Q: The target is a DUF1795 domain-containing protein from Eubacteriales, possibly a single domain of it: MEELKKIIIANQIEVSIPTYFEVVDKQLNVENTIREKIVENAYFKITDEDVELNFILMDEEFKSQDMAEIIQNLYNIFSRLVPGFTKIEVLRSKINGIEAAAIQYKSNALTYDLYNMYVIYNSPGKKFAVNAHCKYDESEKWQSIFFEIAESVKII

The starting design is a 63-residue minibinder: MDEKEKRIYKLLERLVQTDDREEIHDIIAELATFGLTLKEIIQGAIVVGEEVIKREKERGINN

In silico complex, binder last:
């Protein structure tokens, strides 16, 4: 059983992640440009494995309220910008009372492919995202771990 | 917002609205010169894209 630690985002969101994820003390360049729209952004990685987690809390004024519209807009962005974008599956569910969708897709890195999971949580007054990737060849291992992380998300 | 931040926002705004693949490549290249990774560009586009959708709905209401 993996050892977990709790992460608190902006005193609003609790998430549990394996302790082997290391915090990245790095502010996004785009965050400064659009800071009024991103309330908080937290990055974690596993050194030497190309596994990343990013947690994004977005402004209440994020106006797409229908999950179907949110998913469509994400798909339009991913299909335009993600190298080698190949949709694997979109799953909709409720996670701890929060409407959520997990968008899974493949992308190209320089010398290998990536497995990506983008989970968007649509709550009144809050939009929250978990953005994760690993090497595609390791996706069988990491998919279950990413789902466990996503299922741990709670509004506090 | 300083001049760099204004330019980045403008590029992201155009990026989510254009269907021109050559323009998309040019915009991504310019954003990269500001030090943005592709992941950062995509996240910025998601946020800016929602603002564009909001503005389009408001224009549709007024029309």

Where does it sit?

A: Its third helix lies against target residues L74, I77, F78 and L81, while its first helix reaches target N32 to I34 and R80. All structures and binding outcomes here are computed, not measured. Each variant is built on the reference, the best design so far, and its swaps are kept only if it improves on it.

Q: Is the L15D+F34L variant a better binder than the starting reference?

A: No, it is predicted to be poorer. In helix 1, aspartate keeps the backbone hydrogen bond to target R80 but loses leucine's packing against target L81, a plausible cost. Position 34 has no lasting contact either way.

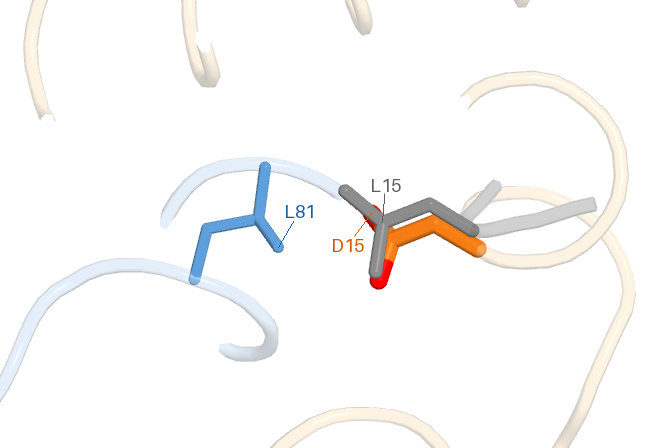
L15D beside target L81, with the old side chain gray, the new one orange and target residues blue. These views use one predicted model apiece and draw its polar contacts as dashes; the text follows the consensus of the predictions, so the two can differ.

Q: Does I42L+K57S cost any binding?

A: Yes, the predicted loss is large. In helix 3, L42 still meets target F78 and L81 and adds V82, but S57 gives up the salt bridge to target E69. Either the altered shape or the missing charge could matter.

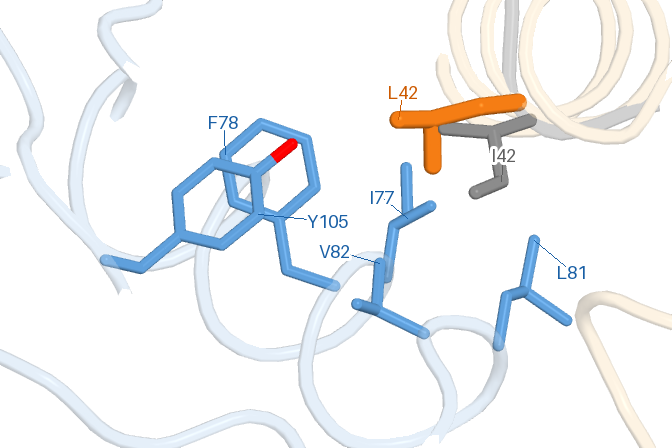
I42L among target F78, L81 and V82.

Q: If the reference acquires Q17L+A45K, which way does binding move?

A: Sharply downward, the predictions say, and the binder cannot be placed reliably. Q17 only grazes target R80, whereas A45 rests on target I77, where a long, charged lysine probably fits badly.

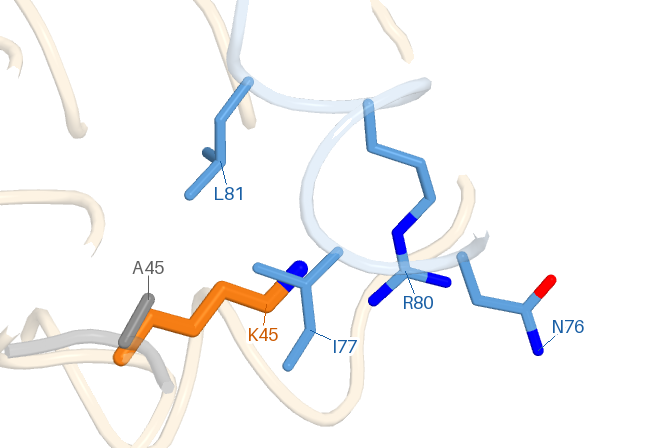
A45K near target I77, R80 and L81.

Q: Could I8L+I53N boost binding?

A: No, predicted binding stays level, so neither swap is kept. Position 8 trades target T33 for I34, and N53 largely withdraws from target N73.

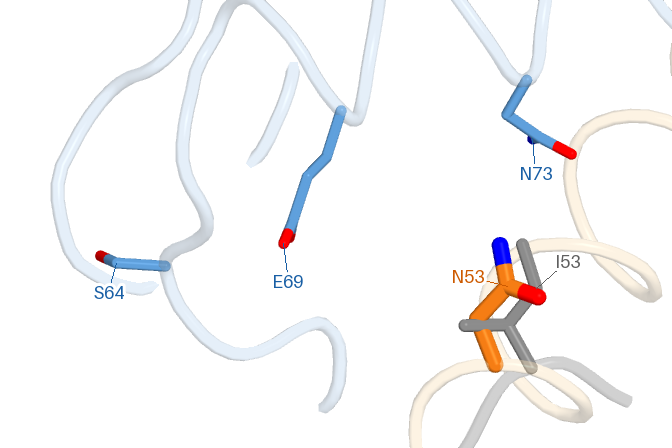
I53N near target E69 and N73.

Q: Does Y9V+E50K make a better binder?

A: No, a poorer one is predicted. The smaller V9 hardly reaches target I34. K50 still lies against target F62 but loses glutamate's hydrogen bonds to target S64 and N73, presumably because lysine's side chain cannot accept them.

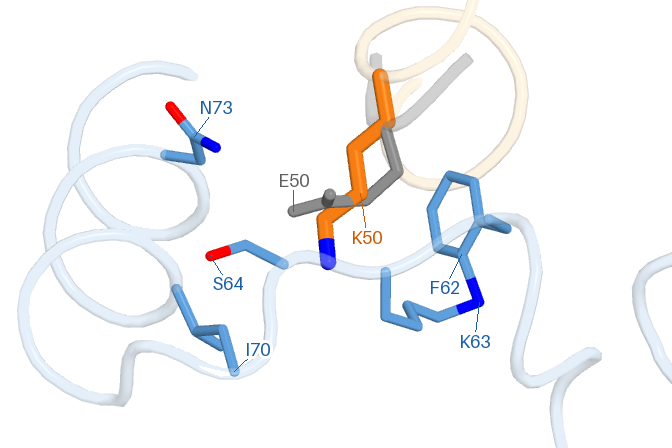
E50K with target F62, S64 and N73.

Q: Is there a price for I8M+A45M?

A: Yes, modelled binding falls. Position 8 moves from target T33 to E31, and M45 touches target L81 as well as I77. Binder Q43 loses its hydrogen bond to target Y118, so the added bulk may disturb the fit.

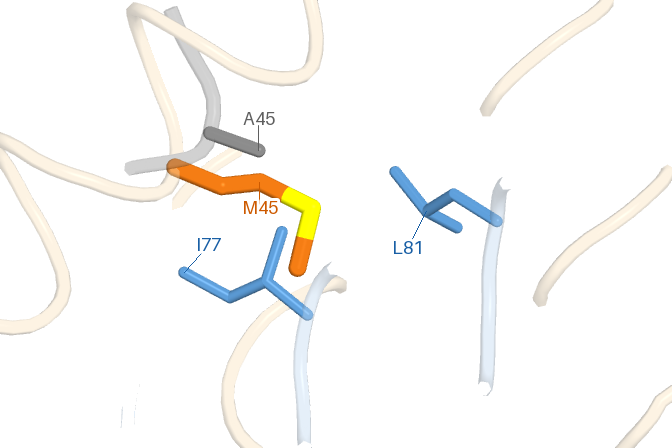
A45M against target I77 and L81.

Q: Where would I24T+A45V take binding?

A: Downward, by prediction. Position 24 stays marginal to the interface, while V45 adds target L81 to its I77 contact. Position 45 may have little room to spare, though no variant isolates it.

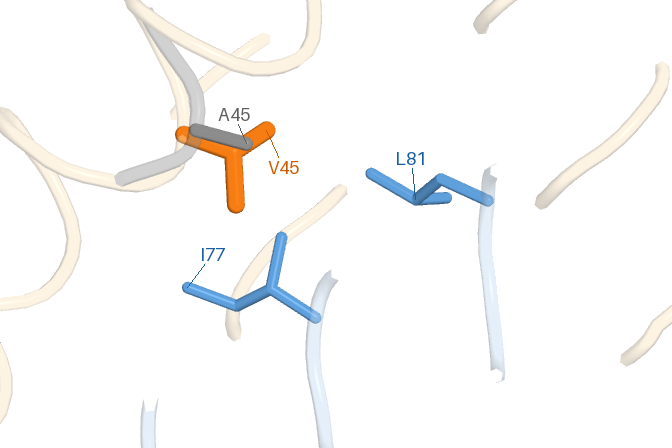
A45V against target I77 and L81.

Q: Might R21Y+I42N strengthen binding?

A: No, predicted binding is far weaker, with no dependable placement. The swaps remove an arginine that hydrogen-bonds to the target R80 backbone and an isoleucine seated on target F78 and L81. Polar asparagine probably suits that greasy patch poorly.

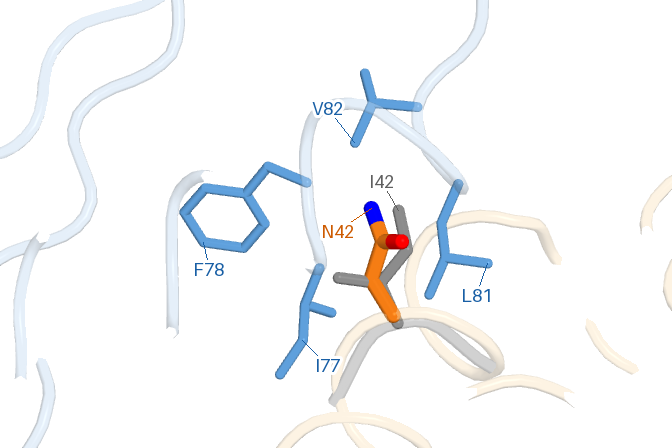
I42N near target F78 and L81.

Q: Does V16Y+L38T outdo the reference?

A: No, it is predicted to be much poorer. Y16 stays on target I77, but T38 barely reaches target P83, and binder I46 loses target F78. The bulky ring may displace neighbouring packing.

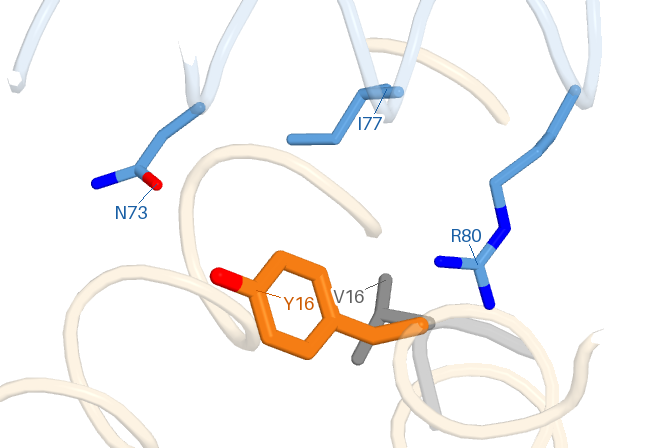
V16Y with target N73, I77 and R80.

Q: Does E5S+I28W give up any binding?

A: Yes, a loss is predicted. S5 keeps target T33 but lets go of N32, and W28, despite its size, only brushes target L81. Hydrogen bonds from binder L15 and Q43 also disappear, which may contribute.

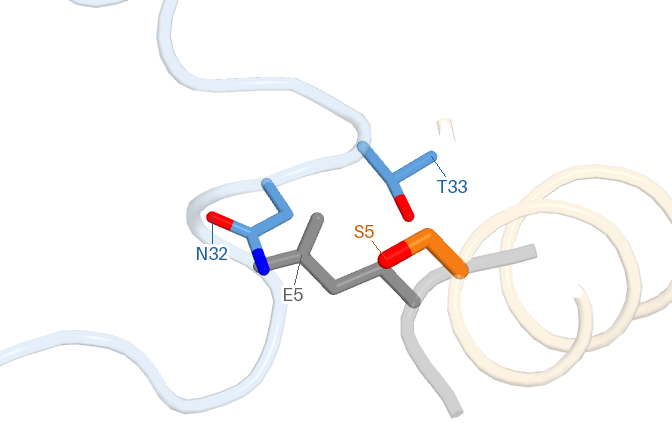
E5S beside target N32 and T33.

Q: Which direction does binding take with I28T+E40F?

A: It is expected to stay flat, so the reference stands. F40 packs against target I34 instead of L28 and V30, while binder V47 loses I34, perhaps an even trade. Position 28 remains peripheral.

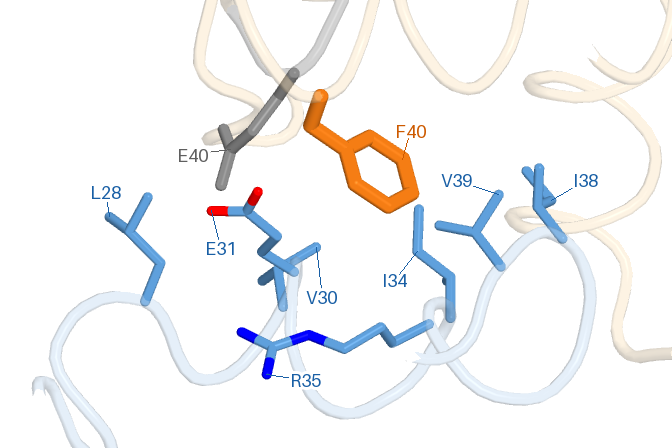
E40F among target L28, V30 and I34.

Q: Could R21K+I46A improve binding?

A: No, computed binding drops steeply. I46 nestles among target L74, I77, F78 and Y118, and alanine probably leaves a hollow there. K21 also loses the hydrogen bond to the target R80 backbone.

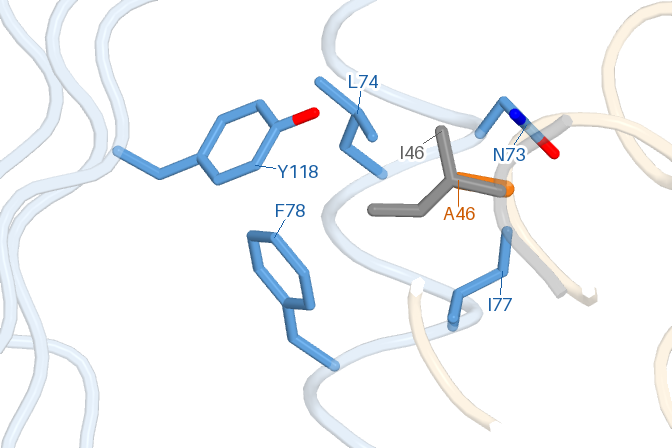
I46A facing target L74, I77, F78 and Y118.

Q: Is E5Q+V52M a better binder than the reference?

A: Yes, it is predicted to be better, and it becomes the reference. The contacts do not explain why: Q5 keeps target T33 and loses N32, and position 52 makes no stable contact before or after.

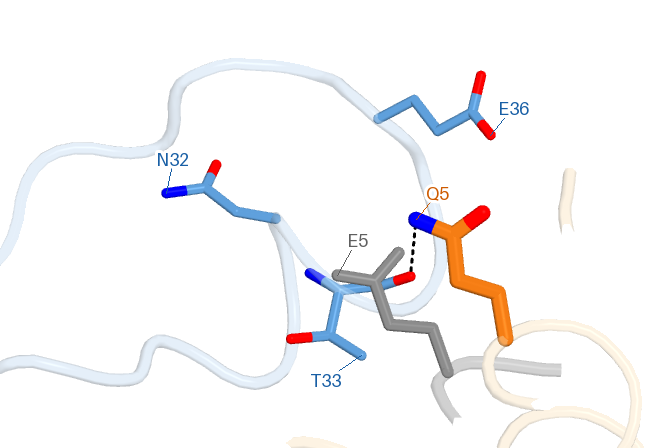
E5Q near target N32, T33 and E36.

Q: Does L15A+G49P cost anything?

A: Yes, predicted binding declines. A15 only skims target R80 and L81, and proline may distort helix 3. The binder shifts, parting its A45 from target I77 and its K57 from target E69.

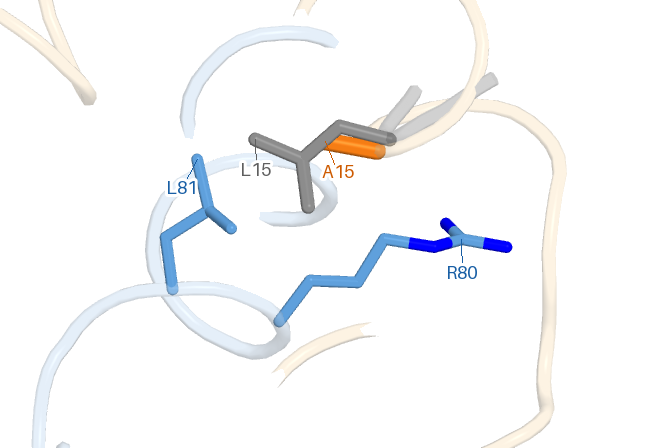
L15A beside target R80 and L81.

Q: How would binding move with F34L+E51F?

A: Far downward, as modelled. E51 forms a salt bridge with target R35, whereas uncharged F51 merely grazes target K37. That loss is a plausible cause, though position 34, still without a steady contact, could act indirectly.

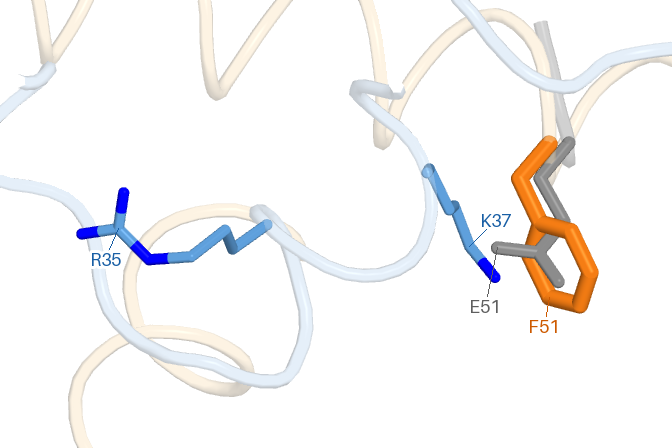
E51F near target R35 and K37.

Q: Can Q43P+E50Y raise affinity?

A: No, predicted affinity falls. Y50 trades target F62 for E60, I70, N73 and K127, but P43 loses the hydrogen bond to target Y118 and most contact with I56. Proline may also strain the helix.

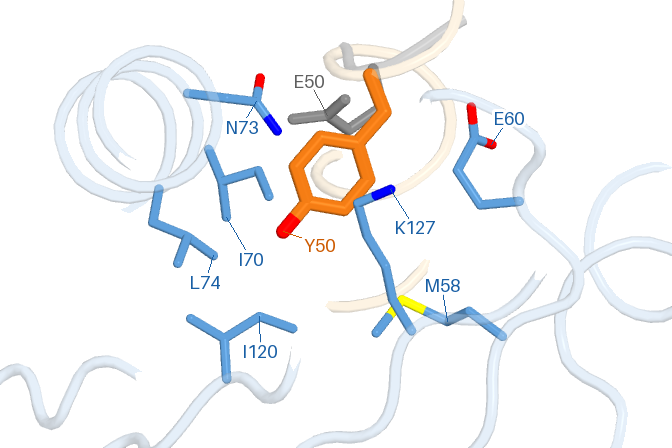
E50Y among target E60, I70, N73 and K127.

Q: Is Q5M+V16A an improvement?

A: No, it is predicted to bind far more weakly. M5 keeps target T33, and A16 keeps a backbone hydrogen bond to target R80. Valine's packing against target I77 is gone, which seems the likelier cause.

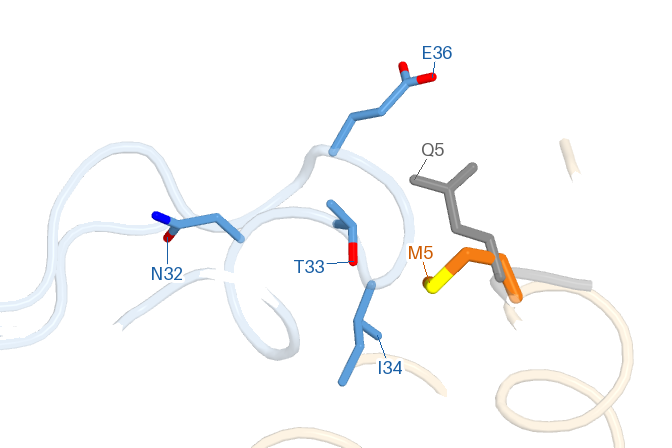
Q5M near target N32, T33 and I34.

Q: Is any binding lost with G35M+V47E?

A: Yes, a great deal in the prediction, although E47 gains packing with target M58 and a salt bridge to target K127. M35 finds no steady partner. Contacts alone do not explain this; burying a charge or losing a flexible loop glycine might.

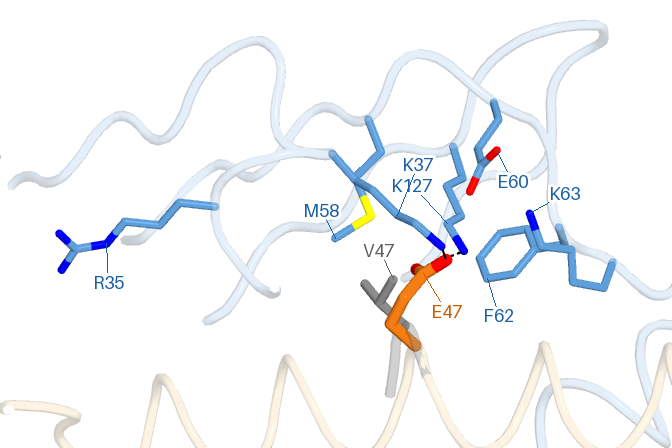
V47E with target M58, F62 and K127.

Q: With Q43M+I53M, which way does binding go?

A: Upward, by prediction, making this the new reference. M43 gives up the hydrogen bond to target Y118 but packs against target L28, V30 and I38 as well as I56. M53 keeps target E69 and N73, so methionine filling the hydrophobic pocket at position 43 is the likelier, though not isolated, cause.

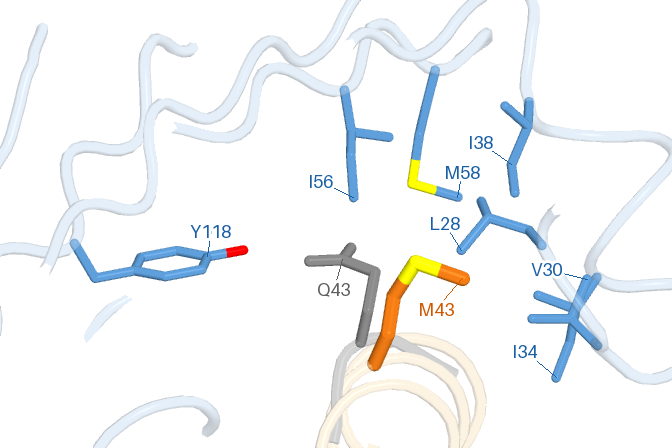
Q43M among target L28, V30, I38 and I56.

Q: Which design is best overall?

A: The one carrying E5Q+Q43M+V52M+I53M, predicted to bind far better than the start: MDEKQKRIYKLLERLVQTDDREEIHDIIAELATFGLTLKEIIMGAIVVGEEMMKREKERGINN

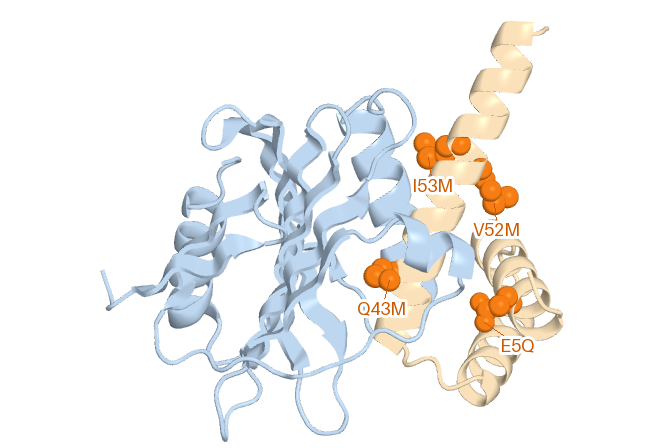
The final complex, with the target pale blue, the binder pale orange and side chains that differ from the start as orange spheres.

Q: What does this target want from a binder?

A: The predictions favor a closely fitted hydrophobic face, though paired swaps make each position's role an inference. Binder L15, V16, I42 and I46 cover the target helix around I77, F78 and L81, alongside a small alanine at 45. Methionine at binder 43 suits the pocket by target I38 and I56, and binder L38 covers target P83.

Around that core, they favor complementary charges: binder D19, K39, E50, E51 and K57 pair with target R80, E52, K127, K37 and E69, respectively. They disfavor shrinking or reshaping the hydrophobic anchors, making them polar, enlarging position 45, placing glutamate at 47, replacing the glutamates at 50 and 51, and putting proline in helix 3.